User: How can a nanobody grip a surface where small hydrophobic patches lie among charged side chains, next to an exposed strand? The target is a molybdopterin biosynthesis enzyme.

Target sequence: MKFRIACIVLSDRAAAGEREDACLPIFRARLEPIYEIVRALVIPDEPAALQAELIDLADAERVDCILTSGGTGLAPRDRTPQATAAILDYEVPGIAEAIRAAALPRVRTAMLSRALAGVRHRTLIVNLPGSPRAVAESLDVFLPTLPHALELLSERPTDHA

Starting nanobody: ELQLVESGGGLVQAGGSLTVSCAASGFNFSSSEMGWSRQAPGKERELVAAILSSGIAPYADTVKGRFTISRDNAKNTLYLQMNSLKPEDTAMYYCAKRIDEGKRAYLYWGQGTQVTVSG

This is the structural model for those sequences.
């Protein structure tokens, strides 16, 4: 049984149909060989829409991991980290730190990313940058660790047993 | 035609209670994911409570234990019962419905109803 992953792209323009999303194809190419992608959506940069999606996926669908792309910078509508943090049980700061550290030698502005990662119930949630290249590079950084992280979360006693 | 019409807002003193309602039409109400958001002046619109398609009803931490979301499928009406109201609950309250279009999803909002908590 493959671990189950959901992918959410936050982009006002892509959600409105004004731009083609290039991030979901990258998620599929990198994840589908190993993981089952159970949901892949493009939504606008709206905290309420993101929070509703994250809670449904973590609490009802009980997916193992949720990857988001977009909304992590300094623009006024970049609200993904705040929206995510509000529904986490606890943060896993090392994932976002590793992604920024790996990018920093090549792209100094990686330090401006407000991306975070954390756990809700038994679901790992990771914010990724919004560009296709940055998504691919971020996956290179943490995907080698992801199977172990998901195994640890799957061994936790359920609060609802 | 999809319509969401909020009502029941008003002025209430701190510590009081108020119920806001959302009359819905133009879609299959009982199977729809719906919820309440609010926006105070100068603030971002934030999730207050929702009833998700799964049946789970999440609440914002700031309202847990004080607010209750419910719906009446016979009347196609969504409710938000607000107890122990505080001045910081003052906001325009919006009813919302999830819309799915292929791989895209977004929220459709009503016009809102104003709740003002004094004192």
């Amino acid at each position: 049984m493959k671990f189950r992953i959901a992918c959410i792209v936050l982009s006002d323009r892509a959600a409105a149909g004004e731009r083609e999303d290039a991030c979901l194809p990258i998620f599929r190419a990198r994840l589908e060989p190993i993981y089952e992608i159970v949901r892949a959506l493009v939504i606008p940069d709206e905290p309420a829409a993101l929070q509703a999606e994250l809670i449904d996926l973590a609490d009802a669908e009980r997916v193992d991991c949720i990857l988001t792309s977009g909304g992590t910078g300094l623009a006024p509508r970049d609200r993904t980290p705040q929206a995510t943090a509000a529904i986490l049980d606890y943060e896993v700061p090392g994932i976002a730190e590793a992604i920024r550290a790996a990018a920093l030698p090549r792209v100094r502005t990686a330090m401006l990313s407000r991306a975070l990662a954390g756990v809700r119930h038994r679901t790992l949630i990771v914010n990724l940058p919004g560009s296709p290249r940055a998504v691919a590079e971020s996956l290179d950084v943490f995907l080698p660790t992801l199977p172990h992280a998901l195994e640890l979360l799957s061994e936790r006693p359920t609060d609802h047993a | 035609e999809l319509q969401l019409v909020e009502s029941g807002g008003g002025l209430v003193q701190a510590g009081g209670s108020l119920t806001v309602s959302c009359a819905a039409s133009g879609f299959n109400f009982s199977s729809s994911e719906m919820g309440w958001s609010r926006q105070a002046p100068g603030k971002e619109r934030e999730l207050v409570a929702a009833i998700l398609s799964s049946g789970i009803a999440p609440y914002a931490d700031t309202v847990k234990g004080r607010f209750t979301i419910s719906r009446d499928n016979a009347k196609n009406t969504l409710y938000l019962q607000m107890n122990s109201l505080k001045p910081e609950d003052t906001a325009m309250y919006y009813c919302a419905k999830r819309i799915d279009e292929g791989k895209r999803a977004y929220l459709y909002w009503g016009q809102g109803t104003q709740v003002t908590v004094s004192g």

Expert: It has to cover the nonpolar surface while finding partners for the polar groups it takes out of water. The structures here, and each verdict on whether a swap helps, hurts or leaves binding alone, are computed rather than measured. Every step alters the binder and is compared with the reference, the best design so far. Numbering runs sequentially along each chain, not by an antibody scheme.

User: What happens with Pro58 to Gln in CDR2 and Leu107 to Ile in CDR3?

Expert: Predicted affinity falls sharply, so the start remains the reference. There, Pro58 rests on target Ile55, and Leu107 on target Ala48 and Ala49. The variant cannot be placed reliably, so contacts cannot show which swap is responsible.

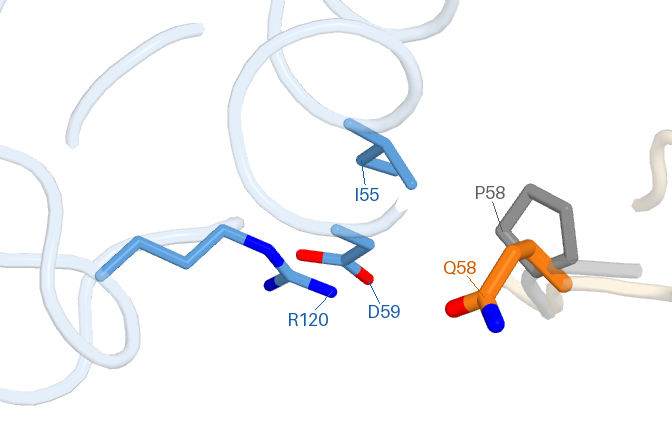
Pro58 to Gln, overlaid on the earlier pose near target Ile55 and Asp59, with the old side chain gray, the new one orange and target residues blue. In every panel, a dashed line is a polar contact in that particular model; the text follows the consensus of the predictions, so the two can differ.

User: And Asp100 to Gln with Lys103 to Phe, both in CDR3?

Expert: The modelled interface improves, and both swaps carry forward. Asp100 has no stable partner, whereas Gln100 grazes target Leu41. Position 103 keeps its main-chain hydrogen bond to target Val42. Shedding a charge beside a leucine may help, but this step does not separate the swaps.

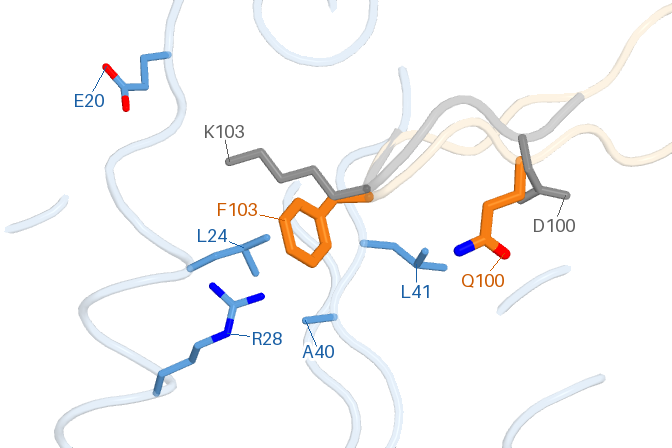
Asp100 to Gln and Lys103 to Phe, with target Leu24, Arg28, Ala40 and Leu41.

User: What about Glu33 to Ile in CDR1?

Expert: It scores far above the reference and replaces it. Glu33 holds a negative charge near target Asp56, while Ile33 only brushes target Ala52, so relief of repulsion is the likely cause. The binder also shifts: its Leu47 gains a backbone hydrogen bond to target Glu46 and its Leu52 reaches target Ala52, though its Glu44 loses a salt bridge to target Arg79.

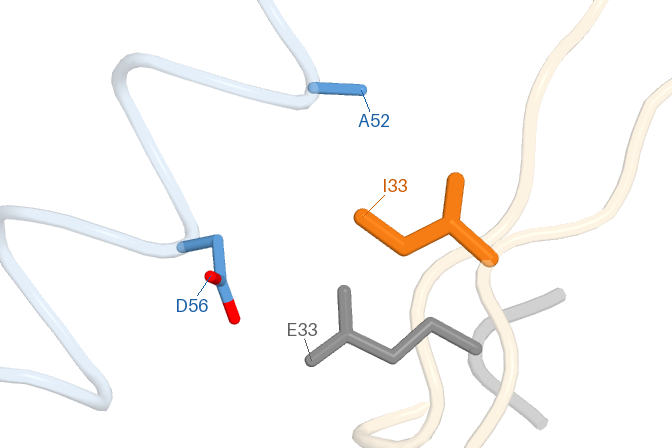
Glu33 to Ile beside target Ala52 and Asp56.

User: How does Pro58 to Leu fare?

Expert: It is predicted to diminish binding, so proline stays. Pro58 now lies against target Gln51 and Ala52, and leucine adds target Ile55. The extra contact does not pay, perhaps because a compact residue fits better against this helix.

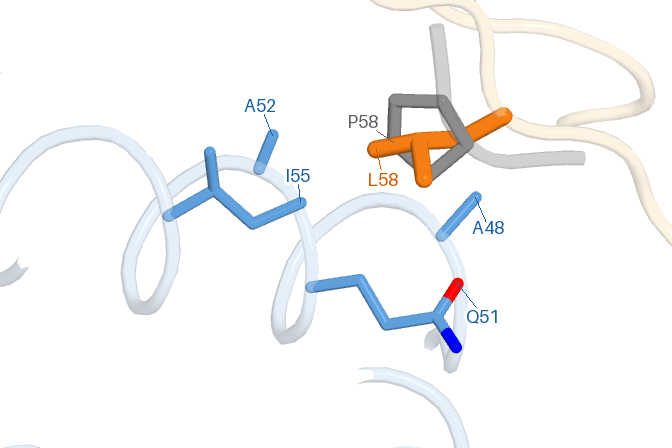
Pro58 to Leu near target Gln51, Ala52 and Ile55.

User: And Ala50 to Met in CDR2?

Expert: Predicted affinity is about level, and the reference stands. Methionine settles onto target Ala48 and Ala52, which alanine hardly reaches, but binder Leu47 loses its hydrogen bond to target Glu46. The effects may cancel.

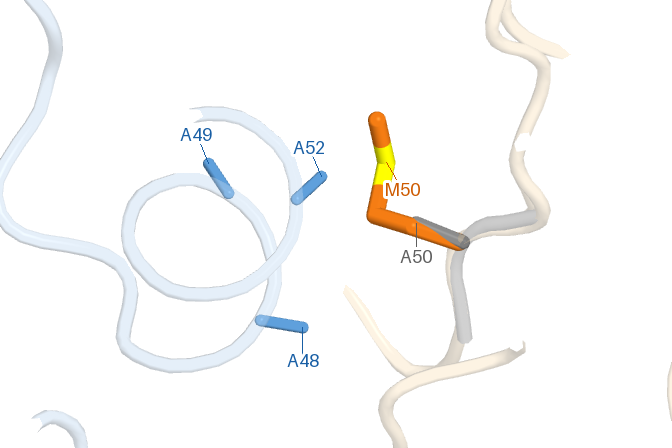
Ala50 to Met facing target Ala48, Ala49 and Ala52.

User: What if Phe103 goes back to Lys?

Expert: The two score about alike, and Phe103 stays. The ring lies on target Leu24, Arg28 and Ala40, while lysine touches target Leu24 and Val42 and forms a salt bridge with target Glu20. Both keep the backbone bond to Val42. This suggests that Gln100 supplies the earlier pair's gain, although the pose has since moved.

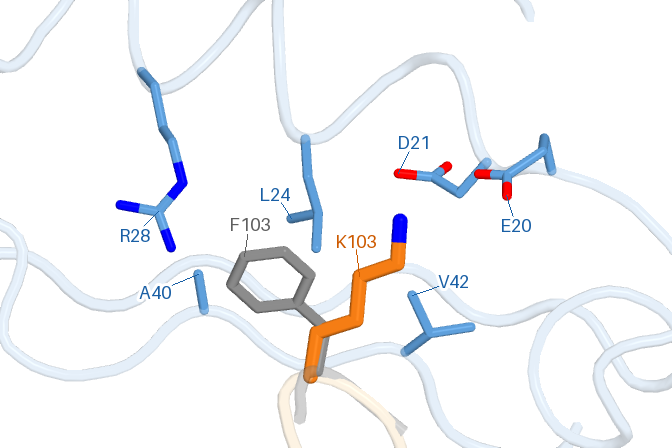
Phe103 to Lys among target Glu20, Leu24, Arg28 and Val42.

User: What does Leu107 to Tyr do?

Expert: Predicted affinity rises, making this the reference. In the shifted pose Leu107 has no lasting contact, but tyrosine reaches target Ala49, whose small methyl group plausibly suits a flat ring. Elsewhere, binder Glu44 gains a salt bridge to target Arg77, and binder Ala105 meets target Leu41.

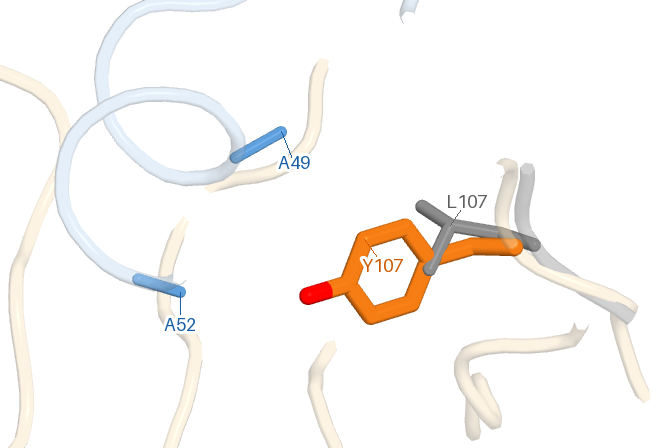
Leu107 to Tyr by target Ala49 and Ala52.

User: How about Leu52 to Trp in CDR2, with Gln100 to Met?

Expert: The modelled interface deteriorates badly, and neither is kept. Leu52 covers target Ala52, Ile55 and Asp56; tryptophan trades the nonpolar Ile55 for target Glu53. Methionine touches target Leu41 just as glutamine does. Binder Leu47 loses its hydrogen bond, and binder Arg98 and Ala105 lose packing. The bulky indole may displace its neighbours, but neither swap is tested alone.

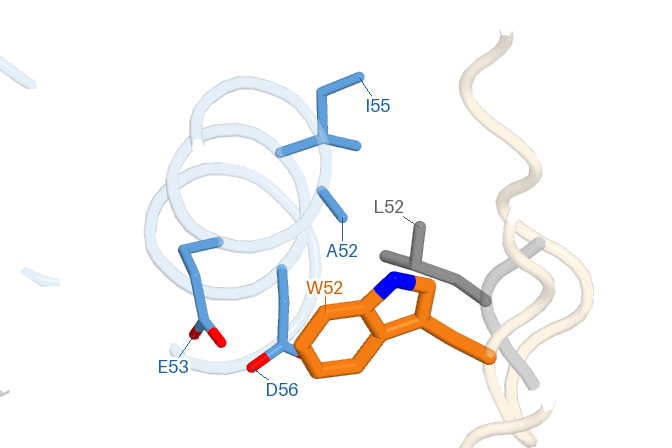
Leu52 to Trp against target Ala52, Glu53, Ile55 and Asp56.

User: And Phe103 to Asn?

Expert: Predicted binding hardly moves, so the reference holds. Asparagine gives up target Arg28 and Ala40 but keeps target Leu24 and the backbone bond to Val42. The ring's wider contacts seem dispensable.

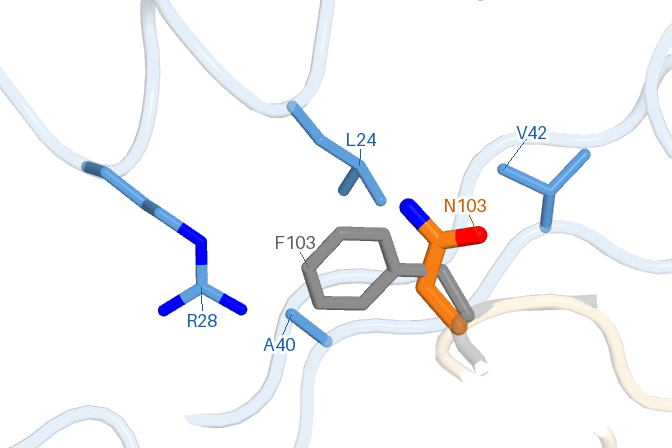
Phe103 to Asn with target Leu24, Arg28, Ala40 and Val42.

User: What of Phe103 to Tyr?

Expert: It scores roughly level with the reference and is not adopted. Tyrosine leans on target Leu24 and Val42, and the main-chain bond persists, with no evident benefit from the hydroxyl.

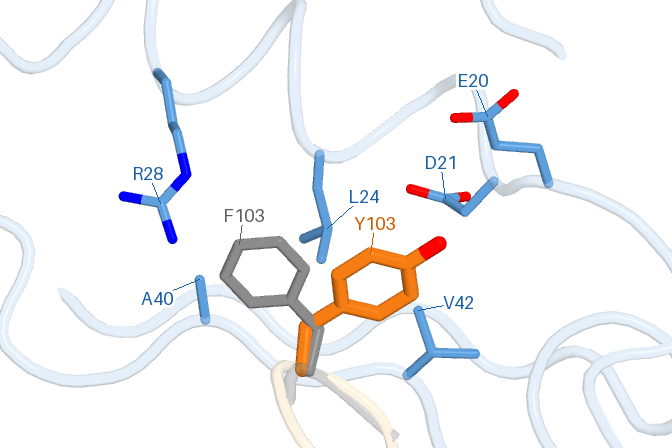
Phe103 to Tyr near target Glu20, Leu24, Arg28 and Val42.

User: What comes of Ala50 to Ile with Ile56 to Val, both in CDR2?

Expert: Predicted affinity falls, and both are dropped. Ile50 presses on target Ala48, Ala49 and Ala52, while Val56 retains the contact with target Ile55. However, binder Leu47 leaves target Ala48, and binder Ala105 leaves target Leu41. Since methionine is tolerated at 50, the cost could lie in branching close to the backbone there, or in the shorter side chain at 56.

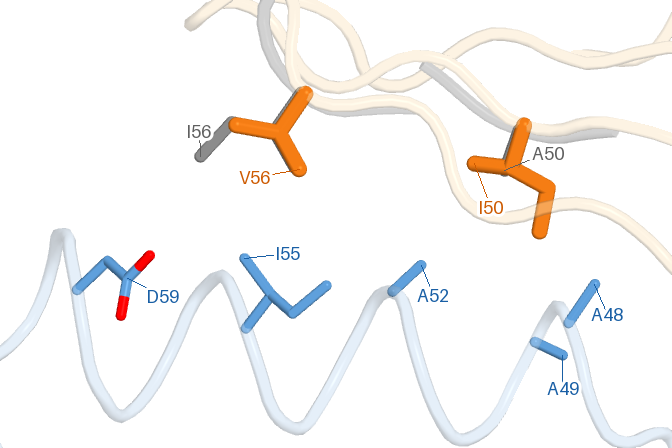
Ala50 to Ile and Ile56 to Val along target Ala48, Ala49, Ala52 and Ile55.

User: And Arg98 to Ser in CDR3?

Expert: That scores far below the reference, so arginine stays. Arg98 lies against target Glu53 and forms a salt bridge with it, whereas the short, neutral serine scarcely reaches it. The ion pair apparently outweighs any repulsion from nearby target Arg39.

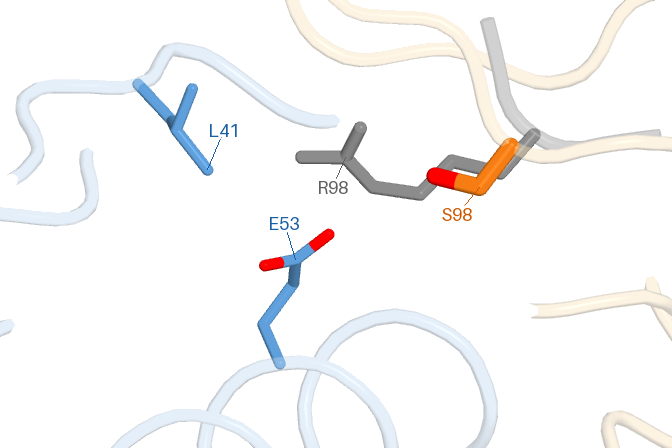
Arg98 to Ser beside target Leu41 and Glu53.

User: How does Ala105 to Val compare?

Expert: The modelled interface is about as good, and the reference is unchanged. Both CDR3 residues touch target Leu41 and pair backbones with target Val42. Valine also reaches target Ile43, which seems to add little to the pairing.

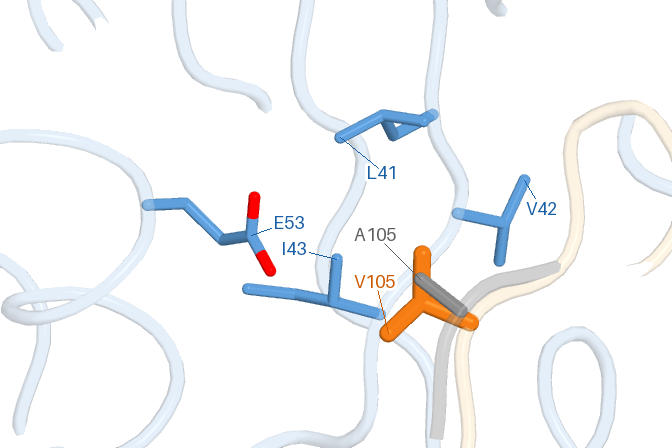
Ala105 to Val along target Leu41, Val42 and Ile43.

User: What about Arg104 to Ser together with Ala105 to Lys?

Expert: The pair is predicted to diminish binding and is set aside. Arg104 hydrogen-bonds to the backbone of target Ala15 and Ala16, and Ala105 holds the target strand, but neither replacement finds a steady partner. Even binder Phe103 loses its bond to target Val42, suggesting that this stretch of CDR3 loosens. Either swap could be the cause.

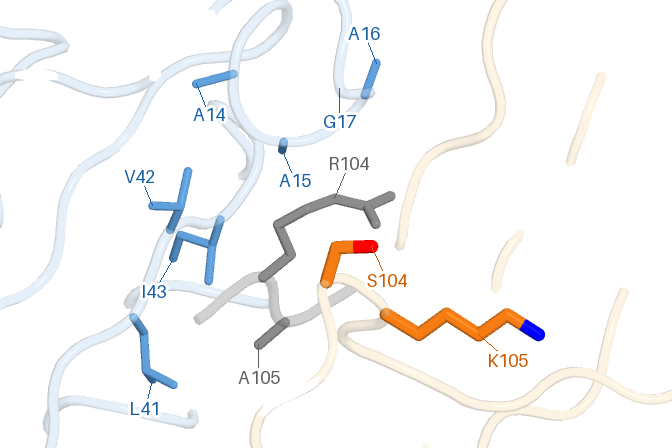
Arg104 to Ser and Ala105 to Lys, with target Ala15, Ala16, Leu41 and Val42.

User: And Gln100 to Tyr?

Expert: The modelled interface deteriorates, so glutamine remains. Tyrosine leaves target Leu41 for target Arg39 and Glu53, hydrogen-bonding to the latter, while binder Glu44 loses its salt bridge. The ring may intrude on the acid that binder Arg98 already uses.

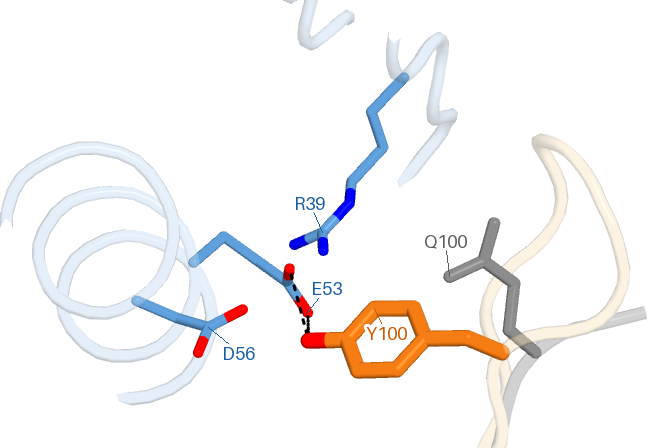
Gln100 to Tyr near target Arg39, Glu53 and Asp56, with the old binder overlaid on the new pose.

User: What follows from Pro58 to Asn with Phe103 to Ser?

Expert: Predicted affinity is essentially unchanged, and the reference stays. Asn58 keeps proline's partners, touches target Ile55, and hydrogen-bonds to target Gln51 and the backbone of target Ala48, which may make up for losing the rigid ring. Ser103 exchanges aromatic packing for a hydrogen bond to the backbone of target Ala40 and still pairs with target Val42.

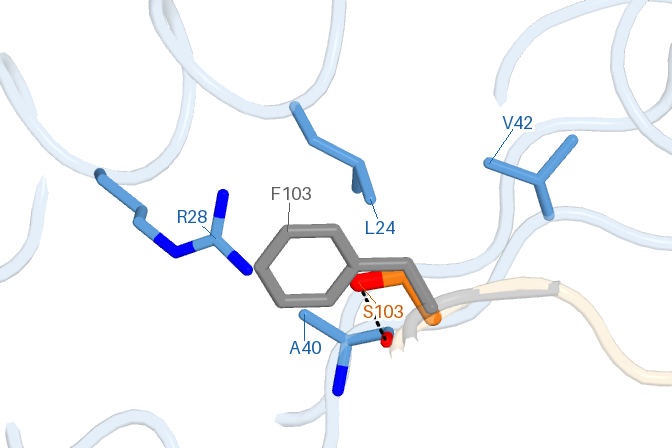
Phe103 to Ser among target Leu24, Arg28, Ala40 and Val42.

User: And Tyr107 to Phe?

Expert: It scores on a par with the reference, which keeps tyrosine. Either ring covers target Ala49, so the hydroxyl looks unnecessary, although binder Ala105 slips off target Leu41.

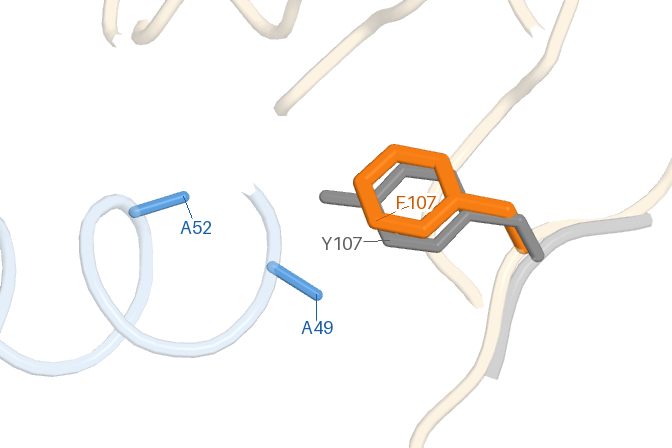
Tyr107 to Phe next to target Ala49 and Ala52.

User: What about Pro58 to Phe with Phe103 to Tyr?

Expert: Predicted affinity falls steeply, and the pair is rejected. Tyr103 keeps its backbone bond and is neutral alone, which points to Phe58. That ring spreads over target Ala48, Gln51, Ala52 and Ile55, while binder Leu52 and Ile56 both lose hold of Ile55, probably because they are crowded out.

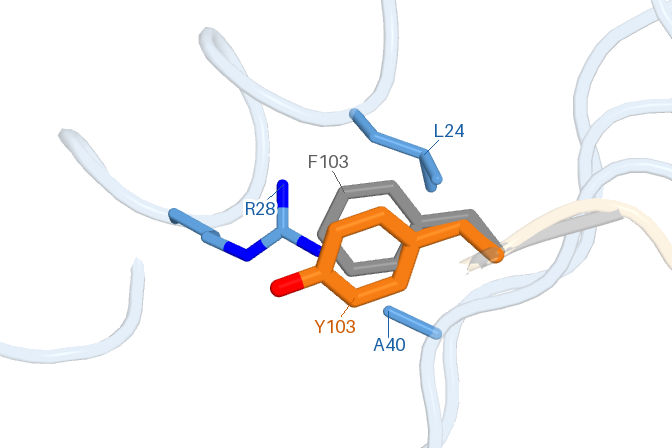
Phe103 to Tyr with target Leu24, Arg28 and Ala40.

User: Which design comes out best, and what does this target want?

Expert: The best carries Glu33 to Ile, Asp100 to Gln, Lys103 to Phe and Leu107 to Tyr. It scores far above the start, with a confidently predicted interface.

Its sequence: ELQLVESGGGLVQAGGSLTVSCAASGFNFSSSIMGWSRQAPGKERELVAAILSSGIAPYADTVKGRFTISRDNAKNTLYLQMNSLKPEDTAMYYCAKRIQEGFRAYYYWGQGTQVTVSG

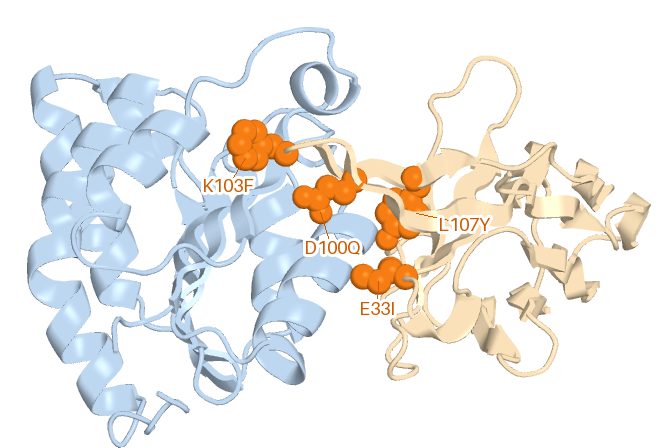
The whole final complex, with the target pale blue, the binder pale orange and side chains that differ from the start as orange spheres.

The predictions favor matching the acids on the target helix, with arginine at binder position 98 for target Glu53 and an uncharged residue such as isoleucine at 33, near target Asp56. The helix's nonpolar face suits binder Leu47, Leu52 and Ile56, a compact proline or asparagine at 58, and an aromatic ring at 107. In the framework, binder Glu44 and Asp61 pair with target Arg77 and Arg79.

In CDR3, they favor backbone pairing of positions 103 and 105 with target Val42. Position 103 accepts varied side chains, and 105 takes alanine or valine. Nearby, binder Gln100 rests on target Leu41, and binder Arg104 bonds to the target backbone.

They disfavor an acid at binder position 33, loss of Arg98, bulky hydrophobic groups at 58, tyrosine at 100 and combinations that undo the strand pairing. An added contact is no assurance of higher predicted affinity, especially when it costs a neighbour its own.